# Side-chain changes in a nanobody directed at an actinomycete acyl carrier protein

The target is an acyl carrier protein from Actinomycetes, possibly one domain of a larger protein. The site is a mostly helical surface on which a hydrophobic patch of leucine, valine and alanine is bordered by glutamates, an arginine and a histidine.

Target sequence: MRATTSSRLTRTVSTRPETEEYPVTQDAAQGVSQLHTAVRSIVAEELEIEPEELTENANFEEEYEADSLSLLAIVARFEHELSVVIPSDRVGEMVNLDMVLKLVSENSGAGSDV

Starting nanobody (VHH) sequence: QVQLQESGGGLVQPGGSLRLSCAASGSISSIYIMGWYRQAPGKQREPVAISLSEVTTYYAEPVKGRFTISRDNAQNKVYLQMNSLKPEDTAVYYCWLRDLDPRSDSWGQGTQVTVSS

All structures and binding outcomes described here are computed, and none comes from an assay. Residues are numbered sequentially along each chain, without an antibody numbering scheme, and belong to the binder unless assigned to the target.

In the starting model, CDR2 covers target L72 and V75, framework residues meet target S68 and L69, CDR1 reaches target A76 and H80, and CDR3 pairs with target E46 and E48. Each variant is made from and compared with the baseline, the best design so far, which is initially the starting nanobody.

## 1. Y58W and D101E

Y58W in CDR2 with D101E in CDR3 leaves predicted binding about the same. Tryptophan rests on target L72 as tyrosine does, and neither acid at position 101 keeps a stable contact. L100 gains contact with target R77, but the baseline stands.

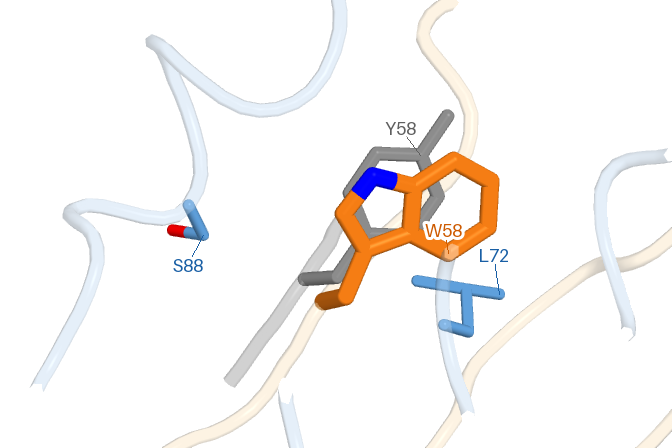
Y58W beside target L72 and S88, with the old side chain in gray, the new one in orange and target residues in blue. Each close-up shows one of several predicted models, with close polar atoms joined by dashes; the text counts only contacts that most of the models share.

## 2. I31F and Y58W

I31F in CDR1 together with Y58W is predicted to be harmless, without being helpful. F31 keeps the contact with target H80, and the larger ring at position 58 extends from target L72 to S88 and V91. Framework Y37 loses its hydrogen bond to target S68, which may offset the added packing. Neither change is kept.

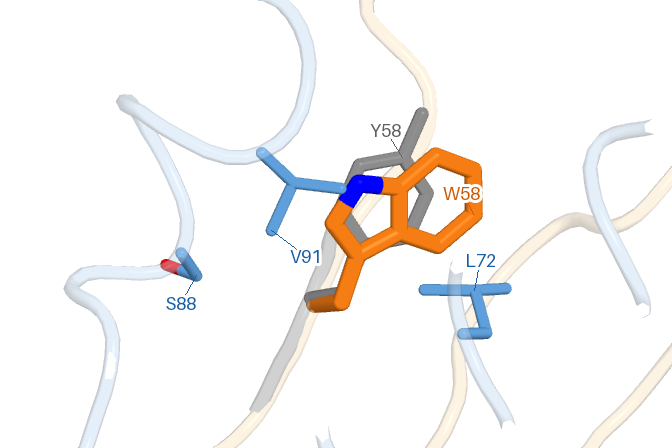
Y58W with target L72, S88 and V91.

## 3. Y58P

The Y58P variant is a far poorer predicted binder and is discarded. The tyrosine lies against target L72, whereas the proline variant cannot be placed reliably on the target. Proline removes both the aromatic ring and a backbone NH, so it probably costs packing and may distort the strand.

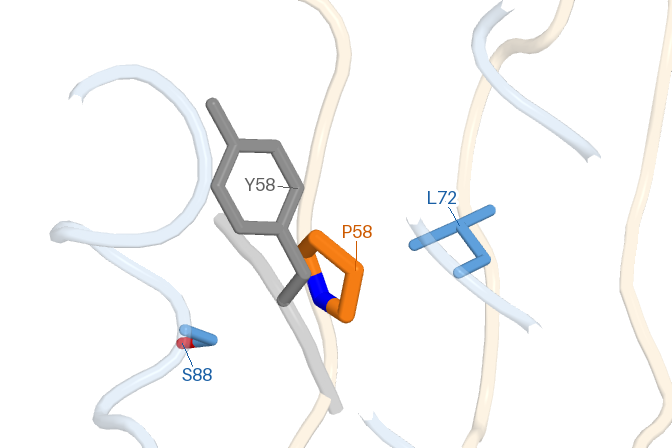
Y58P near target L72 and S88.

## 4. I31F

With I31F alone, predicted binding is essentially unchanged. Isoleucine touches target H80, and phenylalanine also reaches target A76. The extra contact brings no evident benefit in this baseline, and I31 stays.

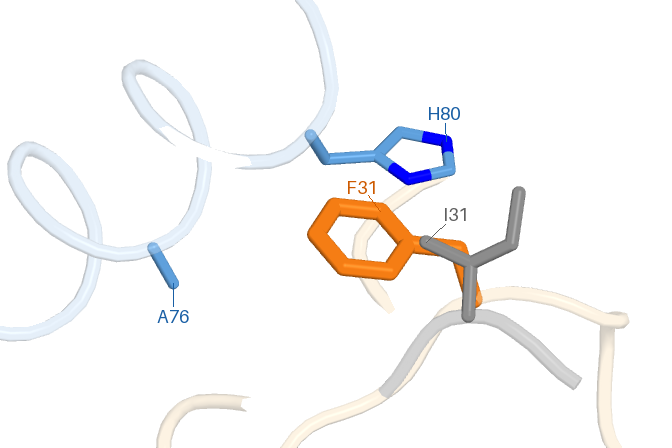
I31F beside target A76 and H80.

## 5. T56I and Y58F

The variant carrying T56I and Y58F, both in CDR2, is predicted to bind far worse. In the baseline, T56 hydrogen-bonds to target E79 and Y58 covers target L72; the variant yields no dependable complex and is dropped. Each change removes a hydroxyl, and their effects cannot be separated.

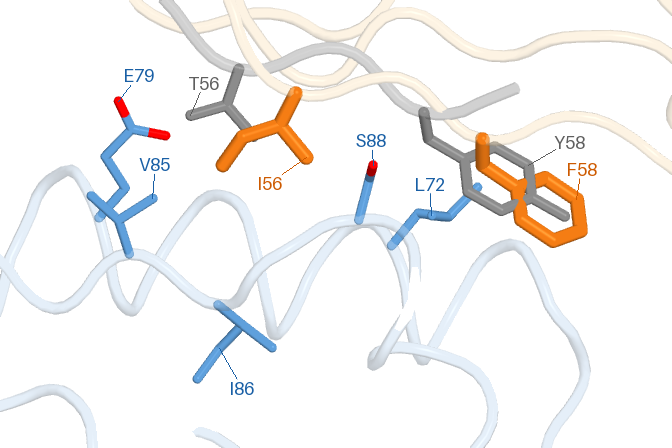
T56I and Y58F with target L72, E79, V85, I86 and S88.

## 6. I31L

I31L is predicted to be harmless. Leucine meets target H80 just as isoleucine does, suggesting that the placement of the side-chain branch matters little here. The baseline is retained.

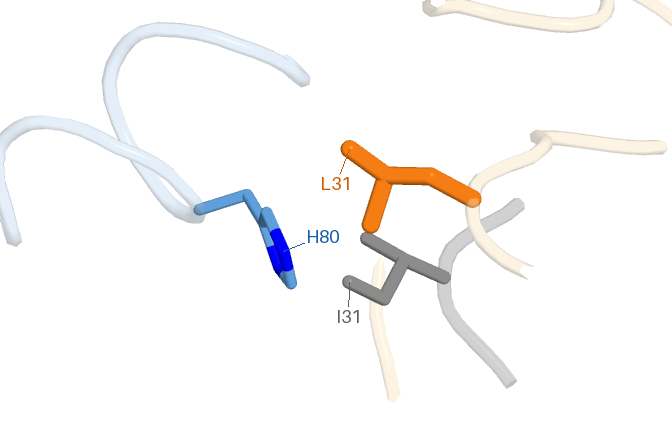
I31L next to target H80.

## 7. I31K and T57A

With I31K and the CDR2 change T57A, the nanobody is about as likely to bind, by the model. Lysine still lies against target H80. The backbone hydrogen bond from position 57 to target S88 fades to a glancing contact, while L52 picks up target A76 and L100 picks up target R77. These shifts may balance, and neither change is carried forward.

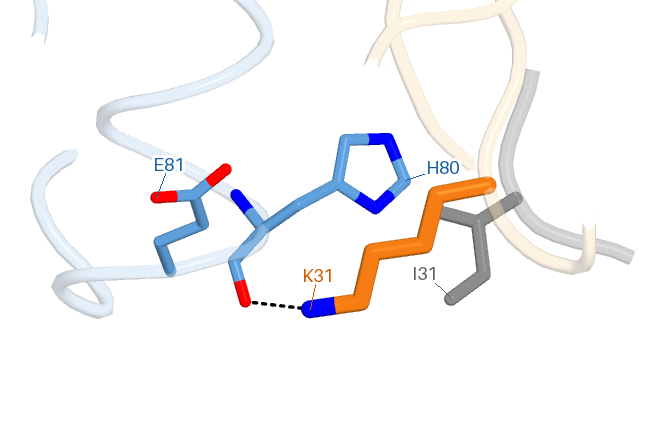
I31K with target H80 and E81.

## 8. I31S

I31S makes no appreciable difference to predicted binding and is not adopted. The small serine gives up the contact with target H80 and forms no lasting replacement. Position 31 therefore seems to contribute little as the nanobody currently sits.

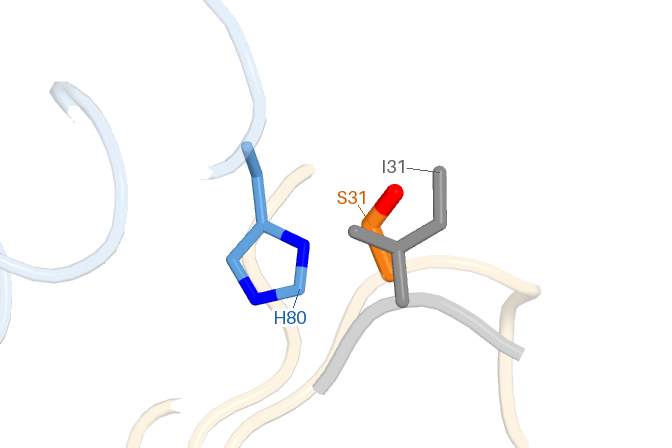
I31S near target H80.

## 9. T56R

Predicted binding is weaker with T56R, so threonine stays. T56 hydrogen-bonds to target E79, and although arginine could in principle pair with that glutamate, the model finds no convincing arrangement. A long, charged side chain may fit poorly at this edge of the hydrophobic patch.

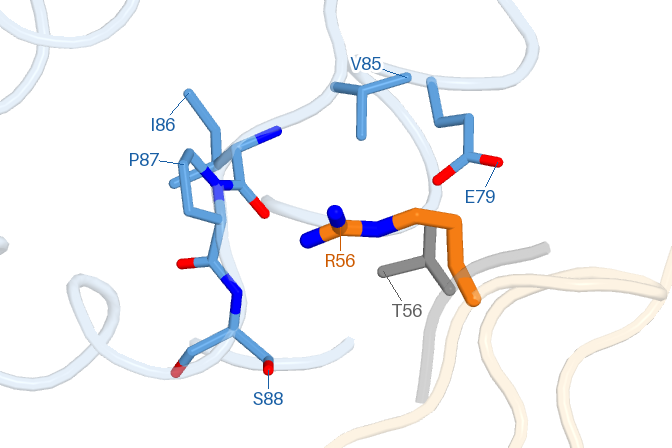
T56R, with the variant laid onto the baseline's pose, near target E79, V85, I86, P87 and S88.

## 10. L52K

L52K in CDR2 is predicted to be very harmful and is rejected. Leucine sits on target L72 and V75 while its backbone hydrogen-bonds to target H80; with lysine, the nanobody has no well-defined placement. The likely cost is burying a charge against nonpolar side chains.

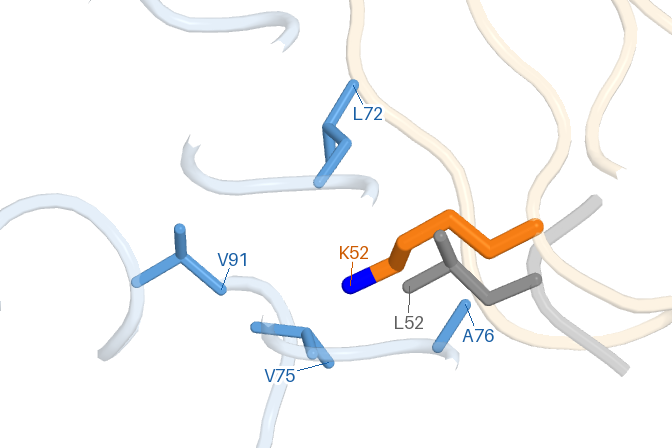
L52K with target L72, V75, A76 and V91.

## 11. R98E and R103E

The CDR3 changes R98E and R103E make the nanobody far less likely to bind, by the model. In the baseline, R98 forms a salt bridge with target E46 and touches target A73, while R103 pairs with target E46 and E48. The variant gives no reliable complex, plausibly because acids now face acids. The share due to each change is unknown, and both arginines remain.

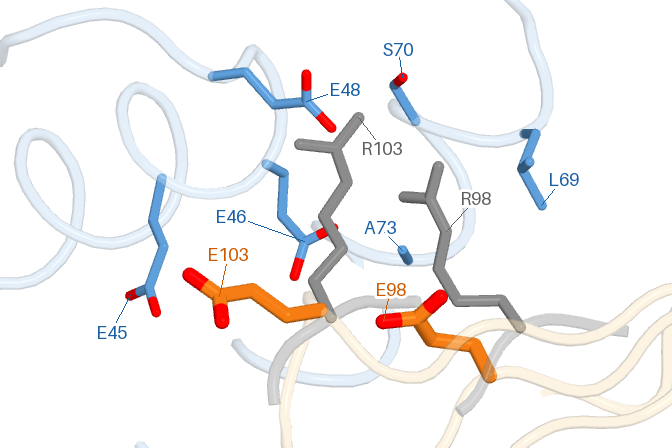
R98E and R103E with target E45, E46, E48, L69, S70 and A73.

## 12. L100V

L100V in CDR3 gives a poorer predicted binder and is not kept. Leucine reaches target H80, but the position of the valine variant is uncertain. Valine is shorter and branches next to the backbone, which may limit its reach or alter the loop's shape.

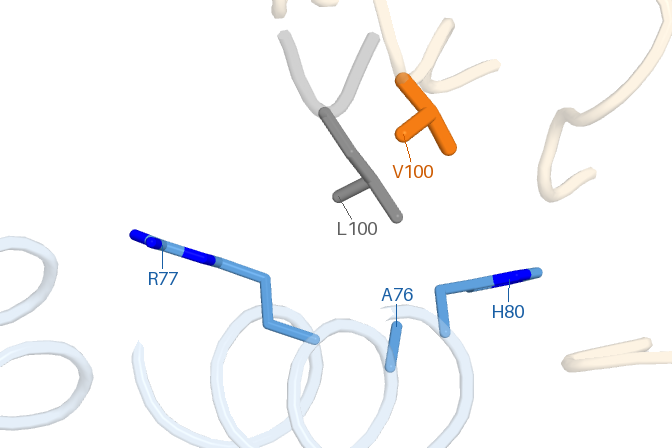
L100V near target A76, R77 and H80.

## 13. L52D and T56Y

The combination of L52D and T56Y is predicted to bind worse and is set aside. It replaces the leucine on target L72 and V75 and the threonine bonded to target E79, and no trustworthy complex results. A charge at position 52 is a plausible cause, as with L52K, although this pair does not isolate it.

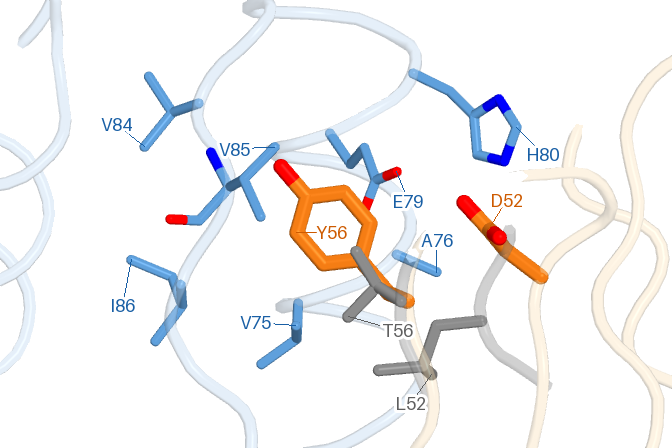
L52D and T56Y, with the variant laid onto the baseline's pose, near target V75, A76, E79, H80 and V84 to I86.

## 14. Y58W and D105S

Y58W with the CDR3 change D105S is predicted to bind better, and this variant becomes the baseline. W58 keeps target L72 and adds target S88, while position 105 has no persistent contact before or after. Elsewhere, L52 gains target A76 and P102 gains target E46. Y37 loses its hydrogen bond to target S68, I50 leaves target L72, and R103 loses its salt bridge with target E46.

The earlier pairs containing Y58W are neutral, which hints at a role for D105S or for the combination. Removing a negative charge could suit this acidic target or reshape CDR3, but the contacts do not settle the cause.

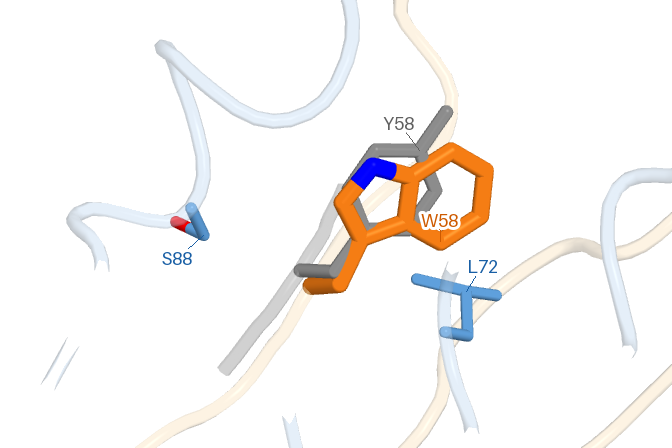
Y58W beside target L72 and S88.

## 15. T56Y and L100E

Predicted binding is stronger with T56Y and L100E, and both join the baseline. Position 56 trades its hydrogen bond to target E79 for ring packing across target L72, V75 and A76 and a hydrogen bond to the backbone of target I86. Position 100 trades packing against target H80 and E81 for a backbone hydrogen bond to target R77.

The nanobody also shifts. P47 and I50 move onto target L69 and L52 reaches target A73, while I33 leaves target A76 and the backbone hydrogen bonds from L52 to target H80 and from T57 to target S88 disappear. Tyrosine appears well suited to a nonpolar patch bordered by exposed backbone, though neither change can be credited alone.

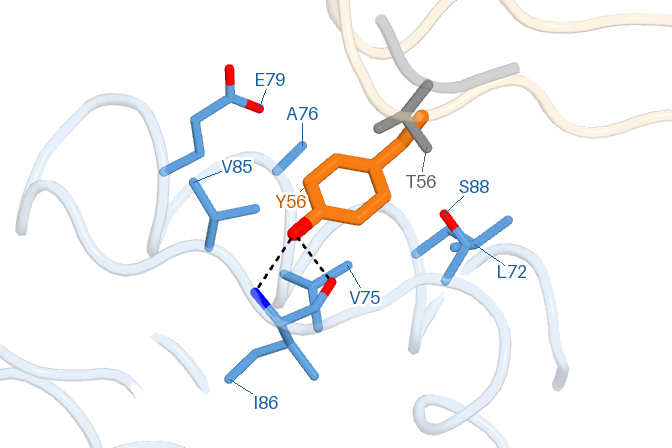
T56Y, with the old binder laid onto the new pose, among target L72, V75, A76, E79, V85, I86 and S88.

## 16. Y56F

Y56F is a far poorer predicted binder, so tyrosine is retained. Phenylalanine preserves the ring that covers target L72, V75 and A76 but lacks the hydroxyl for bonding to the backbone of target I86, and the model no longer settles on a complex. Since only that group differs, the hydrogen bond probably anchors this arrangement.

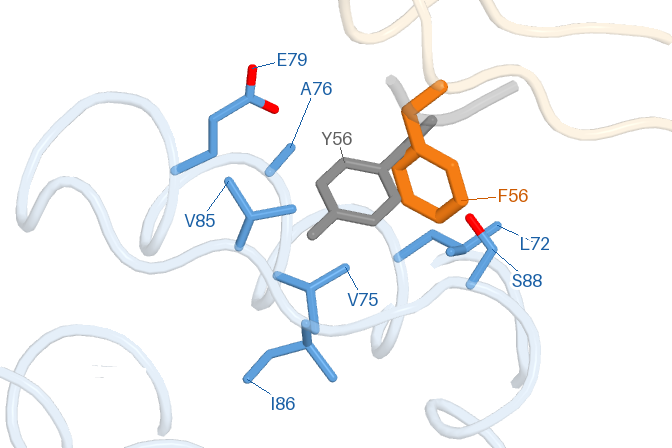
Y56F, with the variant laid onto the baseline's pose, among target L72, V75, A76, E79, V85, I86 and S88.

## 17. L52Y and P102E

L52Y with the CDR3 change P102E is predicted to be very harmful. In the baseline, L52 nestles among target L69, L72, A73 and A76, and P102 lies against target E45 and E46. The variant has no credible placement and is dropped. Tyrosine may be too bulky, or glutamate may loosen the loop and be repelled by the target's acids.

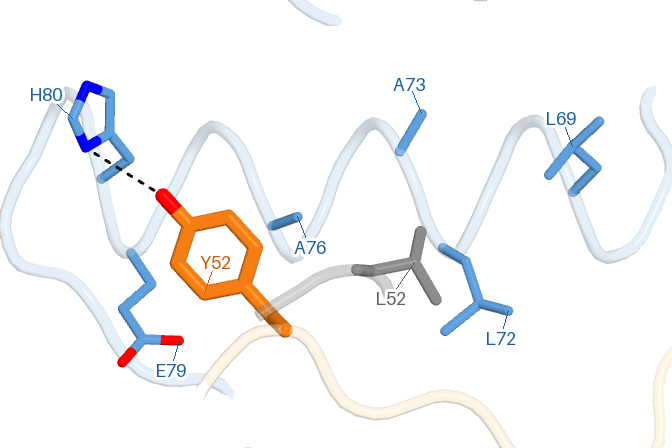
L52Y with target L69, L72, A73, A76, E79 and H80.

## 18. S53K and Y56V

With S53K and Y56V in CDR2, predicted binding is far weaker. S53 hydrogen-bonds to target E79 and touches target H80, whereas lysine holds no stable contact. The nanobody docks differently, with V56 on target A76 and H80, having lost target L72, V75 and I86. Losing the tyrosine could account for this, as Y56F suggests, but S53K may contribute. The baseline stands.

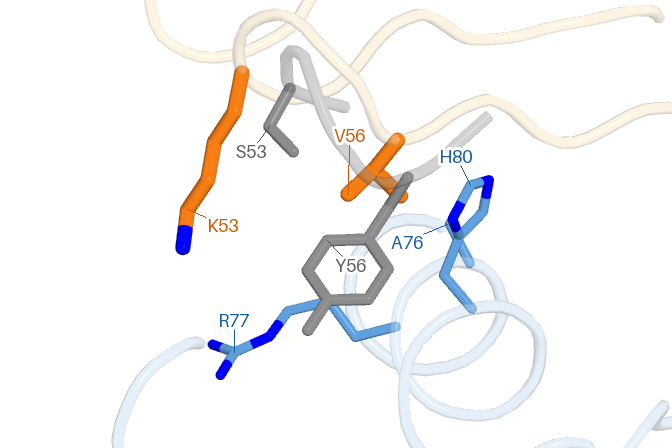
S53K and Y56V, with the old binder laid onto the new pose, near target A76, R77 and H80.

## 19. I31F

On the current baseline, I31F gives a far better predicted binder and is kept. Isoleucine here has no sustained contact, whereas phenylalanine lies against target A76, R77 and H80, and I33 gains target A73. A flat aromatic ring generally packs well with arginine and histidine. The same change is neutral in variant 4, so the intervening changes and the shift in position probably let the ring sit more favorably, within reach of target R77.

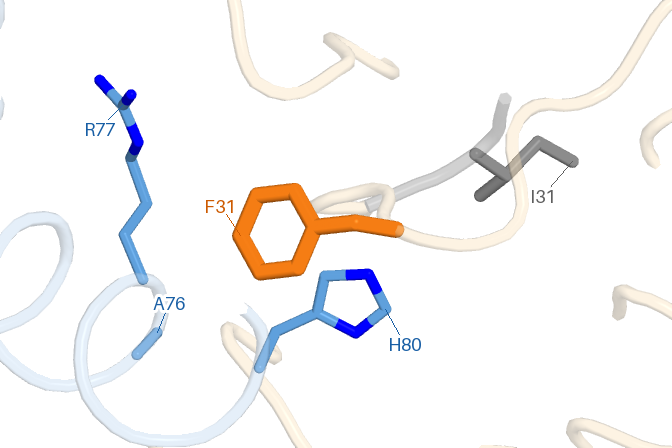
I31F, with the old binder laid onto the new pose, beside target A76, R77 and H80.

## The resulting design and what the target favors

Variant 19 is the best design overall. It carries I31F, T56Y, Y58W, L100E and D105S, is predicted to bind far better than the starting nanobody, and has a confidently modelled interface.

Final sequence: QVQLQESGGGLVQPGGSLRLSCAASGSISSFYIMGWYRQAPGKQREPVAISLSEVYTWYAEPVKGRFTISRDNAQNKVYLQMNSLKPEDTAVYYCWLRDEDPRSSSWGQGTQVTVSS

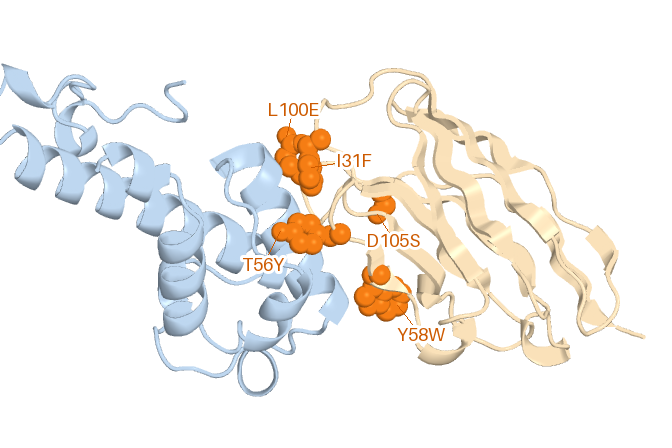
The final complex, with the target in pale blue, the binder in pale orange and side chains that differ from the start as orange spheres.

The predictions favor a CDR2 that covers the hydrophobic patch and hydrogen-bonds around its rim. That means leucine at 52 on target L69, L72 and A73, and tyrosine at 56, whose ring covers target L72, V75 and A76 while its hydroxyl reaches the backbone of target I86. Tryptophan at 58 adds packing and a hydrogen bond to target S68, and the small, polar S53 bonds to target E79.

Once the nanobody sits this way, the predictions favor phenylalanine at 31 against target A76, R77 and H80. At the acidic edge, the preferred design keeps R98 paired with target E46 and P102 against target E45 and E46. Charge matching is imperfect, since R98 is close to target R77 and D101 to target E45.

The predictions disfavor charge at 52, arginine or loss of the tyrosine hydroxyl at 56, proline at 58, valine at 100, and joint reversal of the charges at 98 and 103.